# Fitting a helical minibinder to a diguanylate cyclase

This site asks a binder to cover exposed hydrophobic side chains while accommodating the charged ones around them. A tyrosine, leucines and a proline sit among arginines and aspartates, and burying a charge without a partner is costly. The target is a diguanylate cyclase from Gemmatimonadota, possibly a single domain of it, and the 93-residue binder meets it with two helices.

Target: MIDRAYQLEDARFAKERYEWLATTDPLTGCFNRRELLDRLEMEHERVHRYGMDVSVLMIDLDLFKRVNDTRGHLAGDTVLRKVGGLLRSELRSVDTVARFGGDEFVVILPETSLSGARALADRIRQRIASTDFADDETPIQLTASVGVTMIKADETDEPEVILDRVDGILYTAKDEGRNVVRS

Starting binder: SAEEEEEREFEAALKALEEQLDEIREEILAVEEEKDRVVEDHAGARSPEEKARLQARYDELRAEYQELLEQLIEVYDEYREVKKEQRRRRAAQ

Modelled complex:
């Protein structure tokens, strides 16, 4: 009796676990790159079909390589974990946050105008700049640069095009001194 | 029937993939547990030599962890594609 109920619950738990590992970056608790692309495609279809506002942020941690180079990967991973938690705490359940690269994060904001997305991006930027990411007595402080765009209703505005566009905007933020939001 | 045989083939393939996913997941959990232990030991380490050894061990486990995650994602993608095809074939019937 108990064994049968336990076996059924255990099998369901195991299946949910590997699905989580396949869609989530376990270090940060954010979605992984693969899941981000799927979600971006879904939102692109919704924008194309229904014309609603969907905004996308790309966030890059300024000079993150220096943290790894001077403090080691254990410290860098601690920073990423805390940034992931910070990002997730700023978002609604309908929003998507994913770790896109080593120190890059992408956010999808359904039903959010460009001005609303810029406001959130600036709040995130400010929180990152004011947070000590260290687990020990030696502080780790860094900033983030953010690019902001909107998904276009045009059916050619597929995930790769959207990501290339926001990456270009992010590049201008970095080129203009880092620690800024651009759109 | 041919349709029943096709369905059994999908179910067998899905079961085999689920078993692979379970095996990889168990390896991931074991590496994750050891990584957590290394992080804790590193925080408590008192000599620079001990900290350096624990950092090197962390880097090894980090690389192994990443490799296992990549394997899991690859198998999971195959699982999703087989499942998607199974649904397509059922709808066509």
């Amino acid at each position: 009796m108990i064994d049968r109920a336990y076996q059924l619950e255990d099998a369901r738990f195991a299946k949910e676990r590997y699905e989580w590992l396949a869609t989530t970056d376990p270090l940060t608790g954010c979605f992984n790159r693969r899941e981000l692309l799927d979600r971006l495609e879904m939102e692109h279809e919704r924008v194309h079909r229904y014309g609603m506002d969907v905004s996308v942020l790309m966030i890059d941690l300024d000079l993150f390589k220096r943290v790894n180079d001077t403090r080691g990967h254990l410290a860098g991973d601690t920073v990423l974990r805390k940034v992931g938690g910070l990002l997730r705490s700023e978002l609604r359940s309908v929003d998507t946050v994913a770790r896109f690269g080593g120190d890059e994060f992408v956010v999808i904001l359904p039903e959010t105008s460009l001005s609303g997305a810029r406001a959130l991006a600036d709040r995130i930027r400010q929180r990152i700049a004011s947070t000590d990411f260290a687990d020990d007595e030696t502080p780790i402080q860094l900033t983030a640069s953010v690019g902001v765009t909107m998904i276009k209703a045009d059916e050619t505005d597929e995930p790769e095009v959207i990501l290339d566009r926001v990456d270009g905007i992010l590049y201008t933020a970095k080129d203009e001194g880092r620690n800024v939001v651009r759109s | 029937s041919a349709e029943e045989e096709e369905e059994r083939e999908f179910e067998a393939a899905l079961k085999a993939l689920e078993e692979q996913l379970d095996e990889i997941r168990e390896e991931i959990l074991a590496v994750e547990e050891e990584k957590d232990r290394v992080v804790e030991d590193h925080a408590g380490a008192r000599s620079p030599e001990e900290k350096a050894r624990l950092q090197a061990r962390y880097d090894e486990l980090r690389a192994e962890y990443q490799e296992l995650l990549e394997q899991l994602i690859e198998v999971y993608d195959e699982y999703r594609e087989v499942k998607k095809e199974q649904r397509r074939r059922r709808a066509a019937q």

All structures and binding effects described here come from computation, not measurement.

## The second helix and its polar neighbors

We begin with D22G/R62Q. Binder Asp22, on the first helix, grazes target Ala14 and Tyr18, while Arg62, on the second, lies against target His73 and forms a salt bridge with target Asp77. Put simply, the pair is predicted to make this binder stick less tightly. Gly22 only brushes Tyr18, and neutral Gln62 hardly reaches the aspartate. The lost bridge is a plausible cause, though glycine may also destabilize its helix. We keep the starting design.

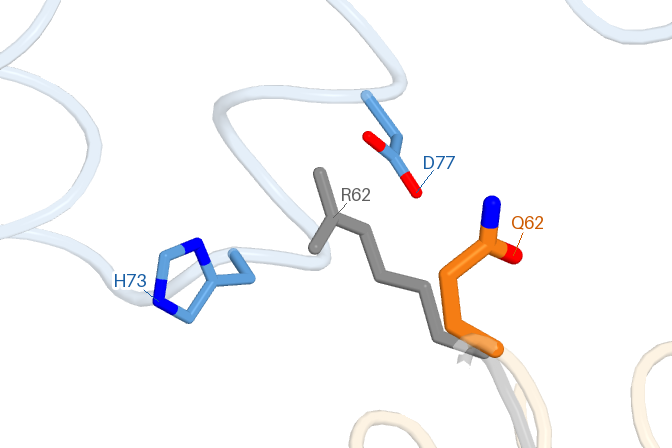
R62Q near target His73 and Asp77, with the old side chain gray, the new one orange and target residues blue. The close-ups each come from a single predicted structure, whose polar contacts are dashed; a bond that most other predictions lack is treated as absent in the text.

Next comes Y58K/Y76H. Binder Tyr58 rests on target Leu74 and hydrogen-bonds to target Asp77; Tyr76 covers target Tyr18, Glu19 and Ala22. For this pair, predicted binding is far lower. No reliable pose emerges, and the variant is dropped. Losing broad rings from both patches probably removes too much packing.

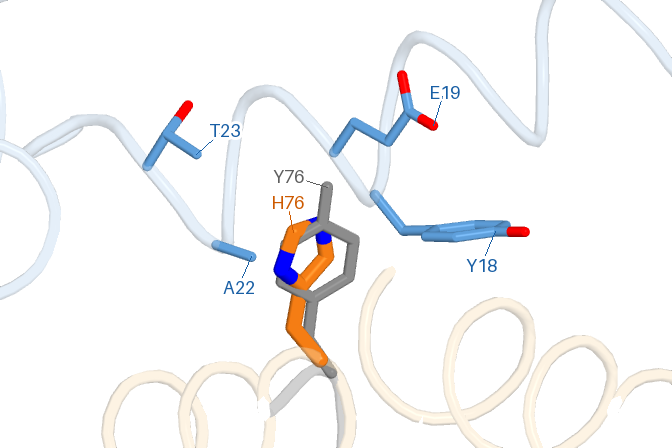
Y76H, laid onto the earlier design's pose, with target Tyr18, Glu19, Ala22 and Thr23.

R62L/L69K replaces the bridging binder arginine along with Leu69, which sits on target Pro26. Assuming the binder acquires both, the complex is expected to be far less stable. The model cannot place this binder confidently, so we discard it. Leucine cannot pair with target Asp77, and lysine brings charge to a hydrophobic contact; either could be responsible.

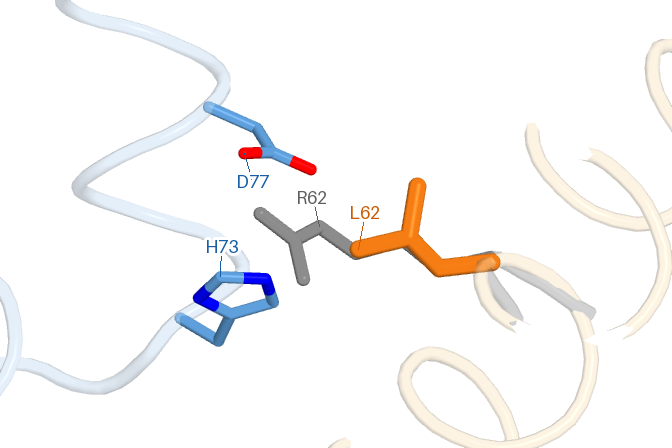
R62L beside target His73 and Asp77.

In A43R/I73L, binder Ala43 has no steady partner and Ile73 lies on target Ala22. The mutations are predicted to make the binder stick more tightly, and this becomes the best design so far. Arg43 forms a salt bridge with target Asp135, and Leu73 stays on Ala22. Some contacts lapse, including binder Arg80's bridge to target Asp38. The new ion pair is an attractive explanation, but leucine also suits a helix better than isoleucine, and neither mutation is tested alone.

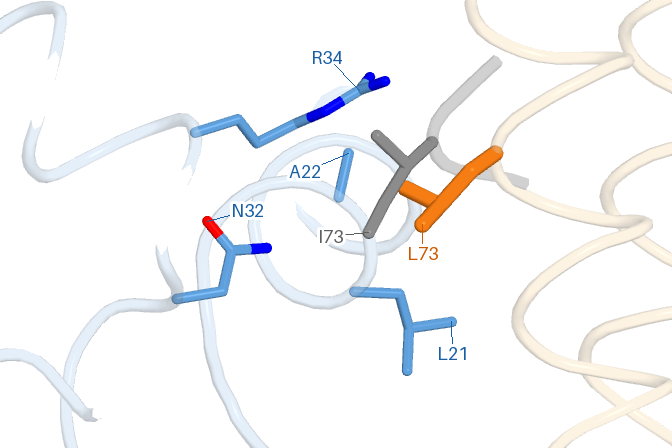
I73L among target Leu21, Ala22, Asn32 and Arg34.

## Peripheral contacts

D59E/L69K changes two light contacts in that design: binder Asp59 skims target His73, and Leu69 now just grazes target Leu21 and Pro26. Computed binding is far lower. Yet Glu59 hydrogen-bonds to His73, and Lys69 to the backbone of target Leu21 and Thr24. Those bonds may not repay the cost of stripping water from charged groups. Both mutations are set aside.

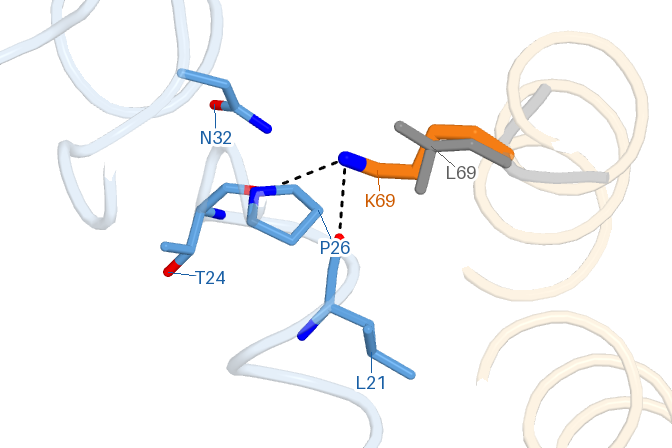
L69K with target Leu21, Thr24, Pro26 and Asn32.

D22E/L69M revisits binder Leu69 together with Asp22, which is marginally in contact with target Tyr18. With both, the complex should be about as stable as before. Glu22 bridges to target Arg17 and hydrogen-bonds to Tyr18, while Met69 settles against target Leu21. Position 69 seems to tolerate another nonpolar chain, but the added contacts bring no clear gain, and neither mutation is kept.

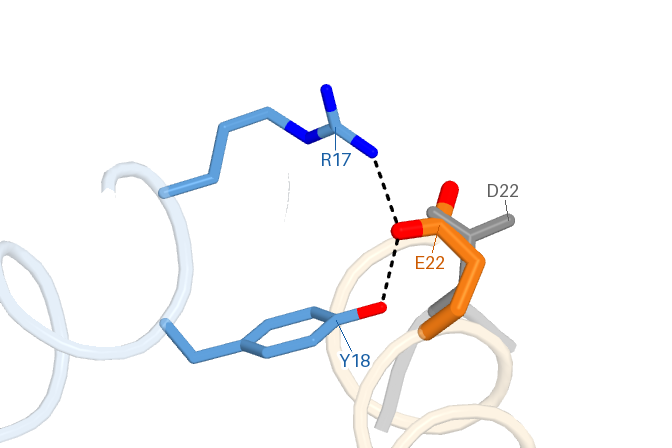
D22E beside target Arg17 and Tyr18.

K51R alters a binder lysine with no lasting target contact. The binder is predicted to stick much as before. Arginine preserves the charge and finds no partner either, which probably explains the indifference. Lys51 stays.

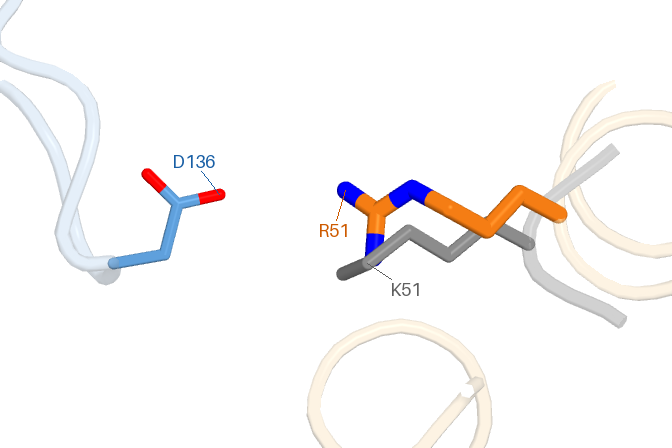
K51R and target Asp136.

With Q55H/D77E, we change binder Gln55, which lies against target Gly72 in a loop, and binder Asp77, which forms a salt bridge with target Arg34. Predicted binding is lower. His55 only brushes target Arg71, and Glu77 scarcely meets Arg34 despite keeping its charge. Both original contacts seem to depend on side-chain shape, and we retain them.

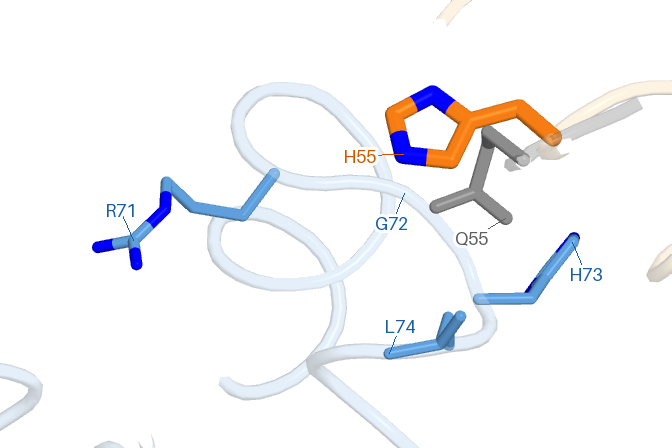
Q55H by target Arg71, Gly72, His73 and Leu74.

## Around target His73 and Tyr18

D59Y/Y76R takes binder Asp59 from the edge of target His73 and Tyr76 from its seat on target Tyr18, Glu19 and Ala22. The modelled complex is far less stable, with no trustworthy pose, and the pair is dropped. Arginine, like histidine earlier, may be a poor substitute for tyrosine's broad ring, but the change at 59 could equally be responsible.

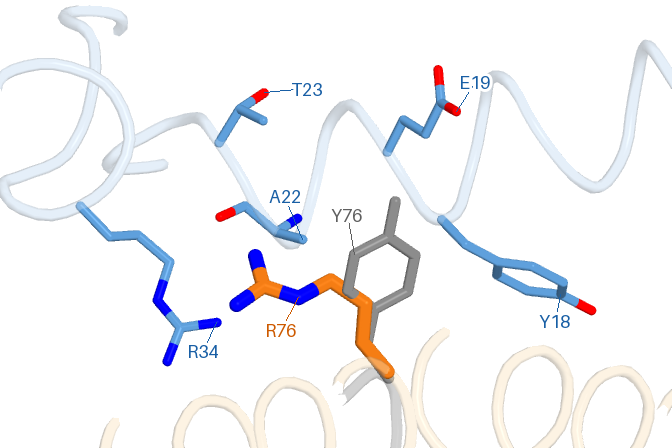
Y76R, laid onto the earlier design's pose, with target Tyr18, Glu19, Ala22, Thr23 and Arg34.

D59R changes that lightly touching binder aspartate alone. It is predicted to make the binder stick far less tightly, and no dependable pose is found. Asp59 stays, although its faint contact with target His73 does not explain such sensitivity. Every replacement tried is larger, so room may be limited.

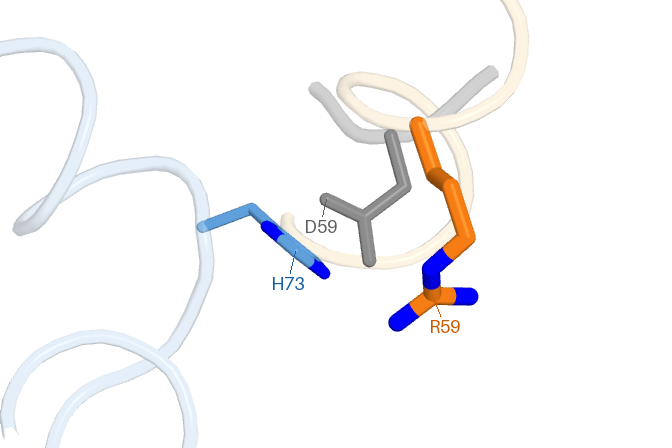
D59R next to target His73.

Y58F removes just the hydroxyl from binder Tyr58, which lies against target His73 and Leu74 and hydrogen-bonds to target Asp77. Computed binding is far lower. The model settles on no convincing pose, and we keep the tyrosine. Its hydrogen bond presumably helps locate the helix in this design.

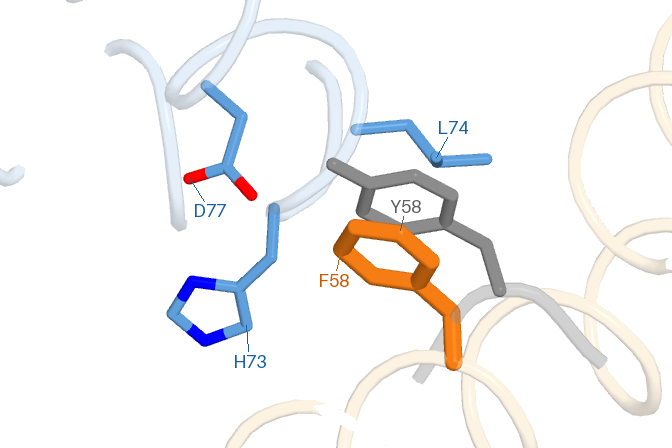
Y58F with target His73, Leu74 and Asp77.

Y58F/L72W makes the same change and also replaces binder Leu72, which rests on target Leu21. With both, the complex is expected to be about as stable as the best design so far. Phe58 still meets target His73 and Leu74, without the hydrogen bond. Trp72 spreads over target Tyr18, Leu21 and Ala22, and binder Asp22 engages target Arg17 and Tyr18. The indole's extra packing apparently offsets the missing hydroxyl, so that bond is not indispensable. With no net gain, the pair is not adopted.

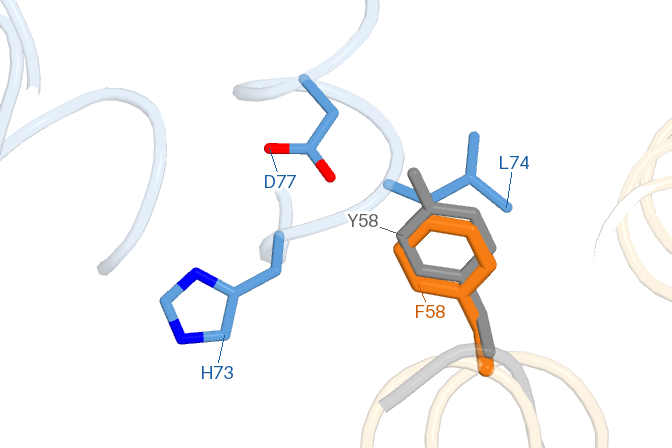
Y58F, from the double mutant, with target His73, Leu74 and Asp77.

L72F changes only the binder leucine on target Leu21. The binder is predicted to stick more tightly, making this the best design so far. Phe72 reaches both Leu21 and target Tyr18, and the larger ring probably covers this hydrophobic patch more completely. Binder Asp22 gains a salt bridge to target Arg17 and a hydrogen bond to Tyr18, and binder Asp36 pairs with target Arg4, although binder Tyr76 loses touch with target Glu19.

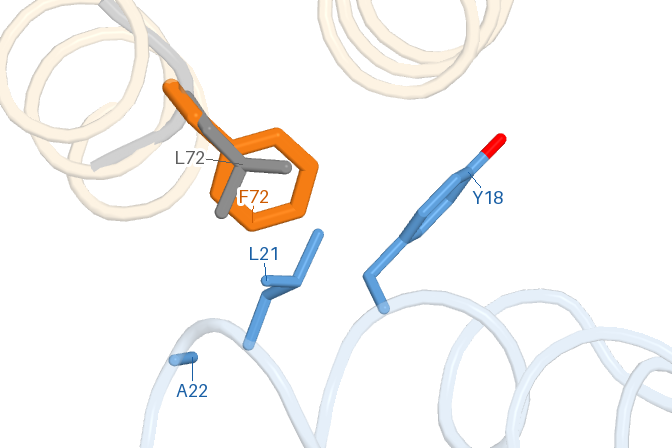
L72F against target Tyr18, Leu21 and Ala22.

## The target's amino terminus and the interface rim

On this background, E32Q/Y79F changes binder Glu32, which leans on target Ile2, and Tyr79, which grazes target Ala14. Predicted binding is about steady. Phe79 sits more fully on Ala14, but Gln32 has no steady contact and binder Asp36 loses its bridge to target Arg4. Gains and losses may cancel, and we keep neither mutation.

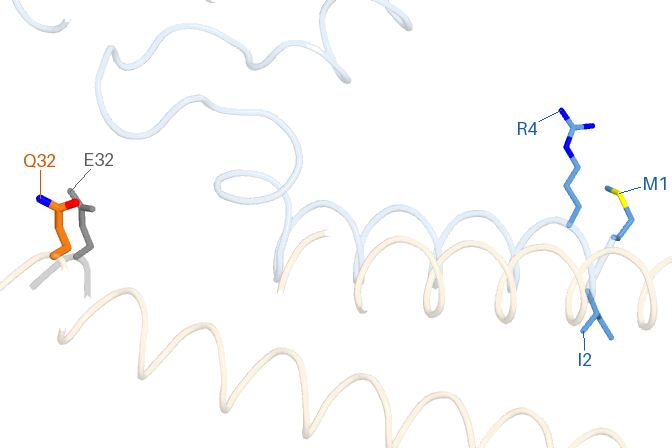
E32Q near target Met1, Ile2 and Arg4.

Q55I/D77E returns to binder Gln55, on target Gly72, and binder Asp77, paired with target Arg34. Assuming the binder acquires both, the complex is expected to be less stable. Ile55 makes no lasting contact. Glu77 holds the salt bridge this time, but binder Leu73 loses its contact with Arg34. The longer acid may fit awkwardly, or glutamine's loop contact may be missed; the steps at these positions cannot separate the two. The pair is dropped.

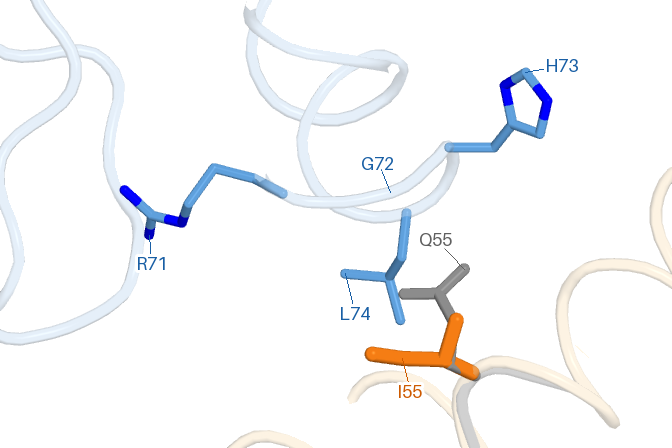
Q55I by target Arg71, Gly72, His73 and Leu74.

K83I replaces a binder lysine that has no consistent partner. The binder is predicted to stick about as before. Ile83 finds no partner either, so its hydrophobic surface probably goes unused. Binder Arg25 and Asp36 lose contact with target Arg17 and Arg4, respectively, at no evident cost. Lys83 stays.

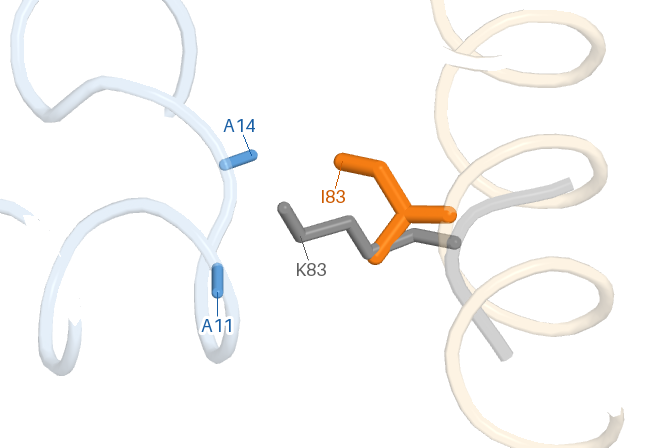
K83I with target Ala11 and Ala14.

## What the site asks of a binder

The best design overall carries A43R/L72F/I73L. It has a confidently modelled interface and is predicted to bind far better than the starting design.

Final binder: SAEEEEEREFEAALKALEEQLDEIREEILAVEEEKDRVVEDHRGARSPEEKARLQARYDELRAEYQELLEQFLEVYDEYREVKKEQRRRRAAQ

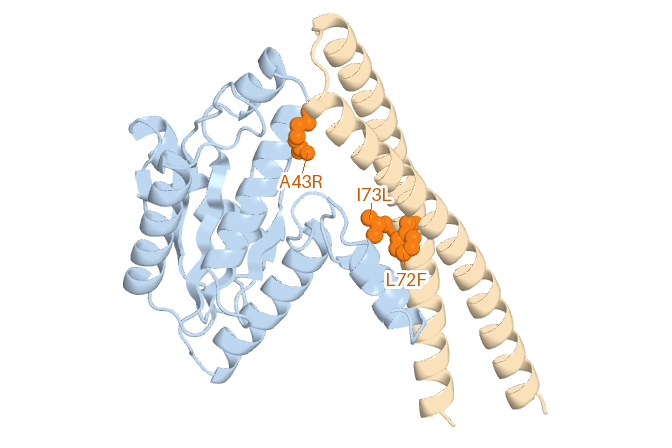
The final complex, with the target pale blue, the binder pale orange and side chains that differ from the start as orange spheres.

The predictions favor broad nonpolar coverage of target Tyr18, Leu21 and Ala22, supplied by binder Phe72 and Tyr76, with Leu21, Ile28 and Leu73 alongside. An aromatic ring at 72 has the most direct support. At target His73, Leu74 and Asp77, they favor binder Tyr58, hydroxyl included, and a positively charged Arg62.

Around these patches, the favored design matches charges: binder Asp22 to target Arg17, binder Arg43 to target Asp135, and binder Asp77 to target Arg34. It also keeps Asp59 and Gln55, and a nonpolar residue at 69. Apart from Asp59, these preferences rest on paired mutations or contacts alone and are less certain.

The predictions argue against arginine at binder position 59 and, more tentatively, against lysine at 69, glutamate at 77, and giving up Arg62 or Tyr76. The changes tried at 51 and 83, which make no steady contact, offer little. Extra hydrogen bonds or salt bridges do not by themselves ensure better predicted binding.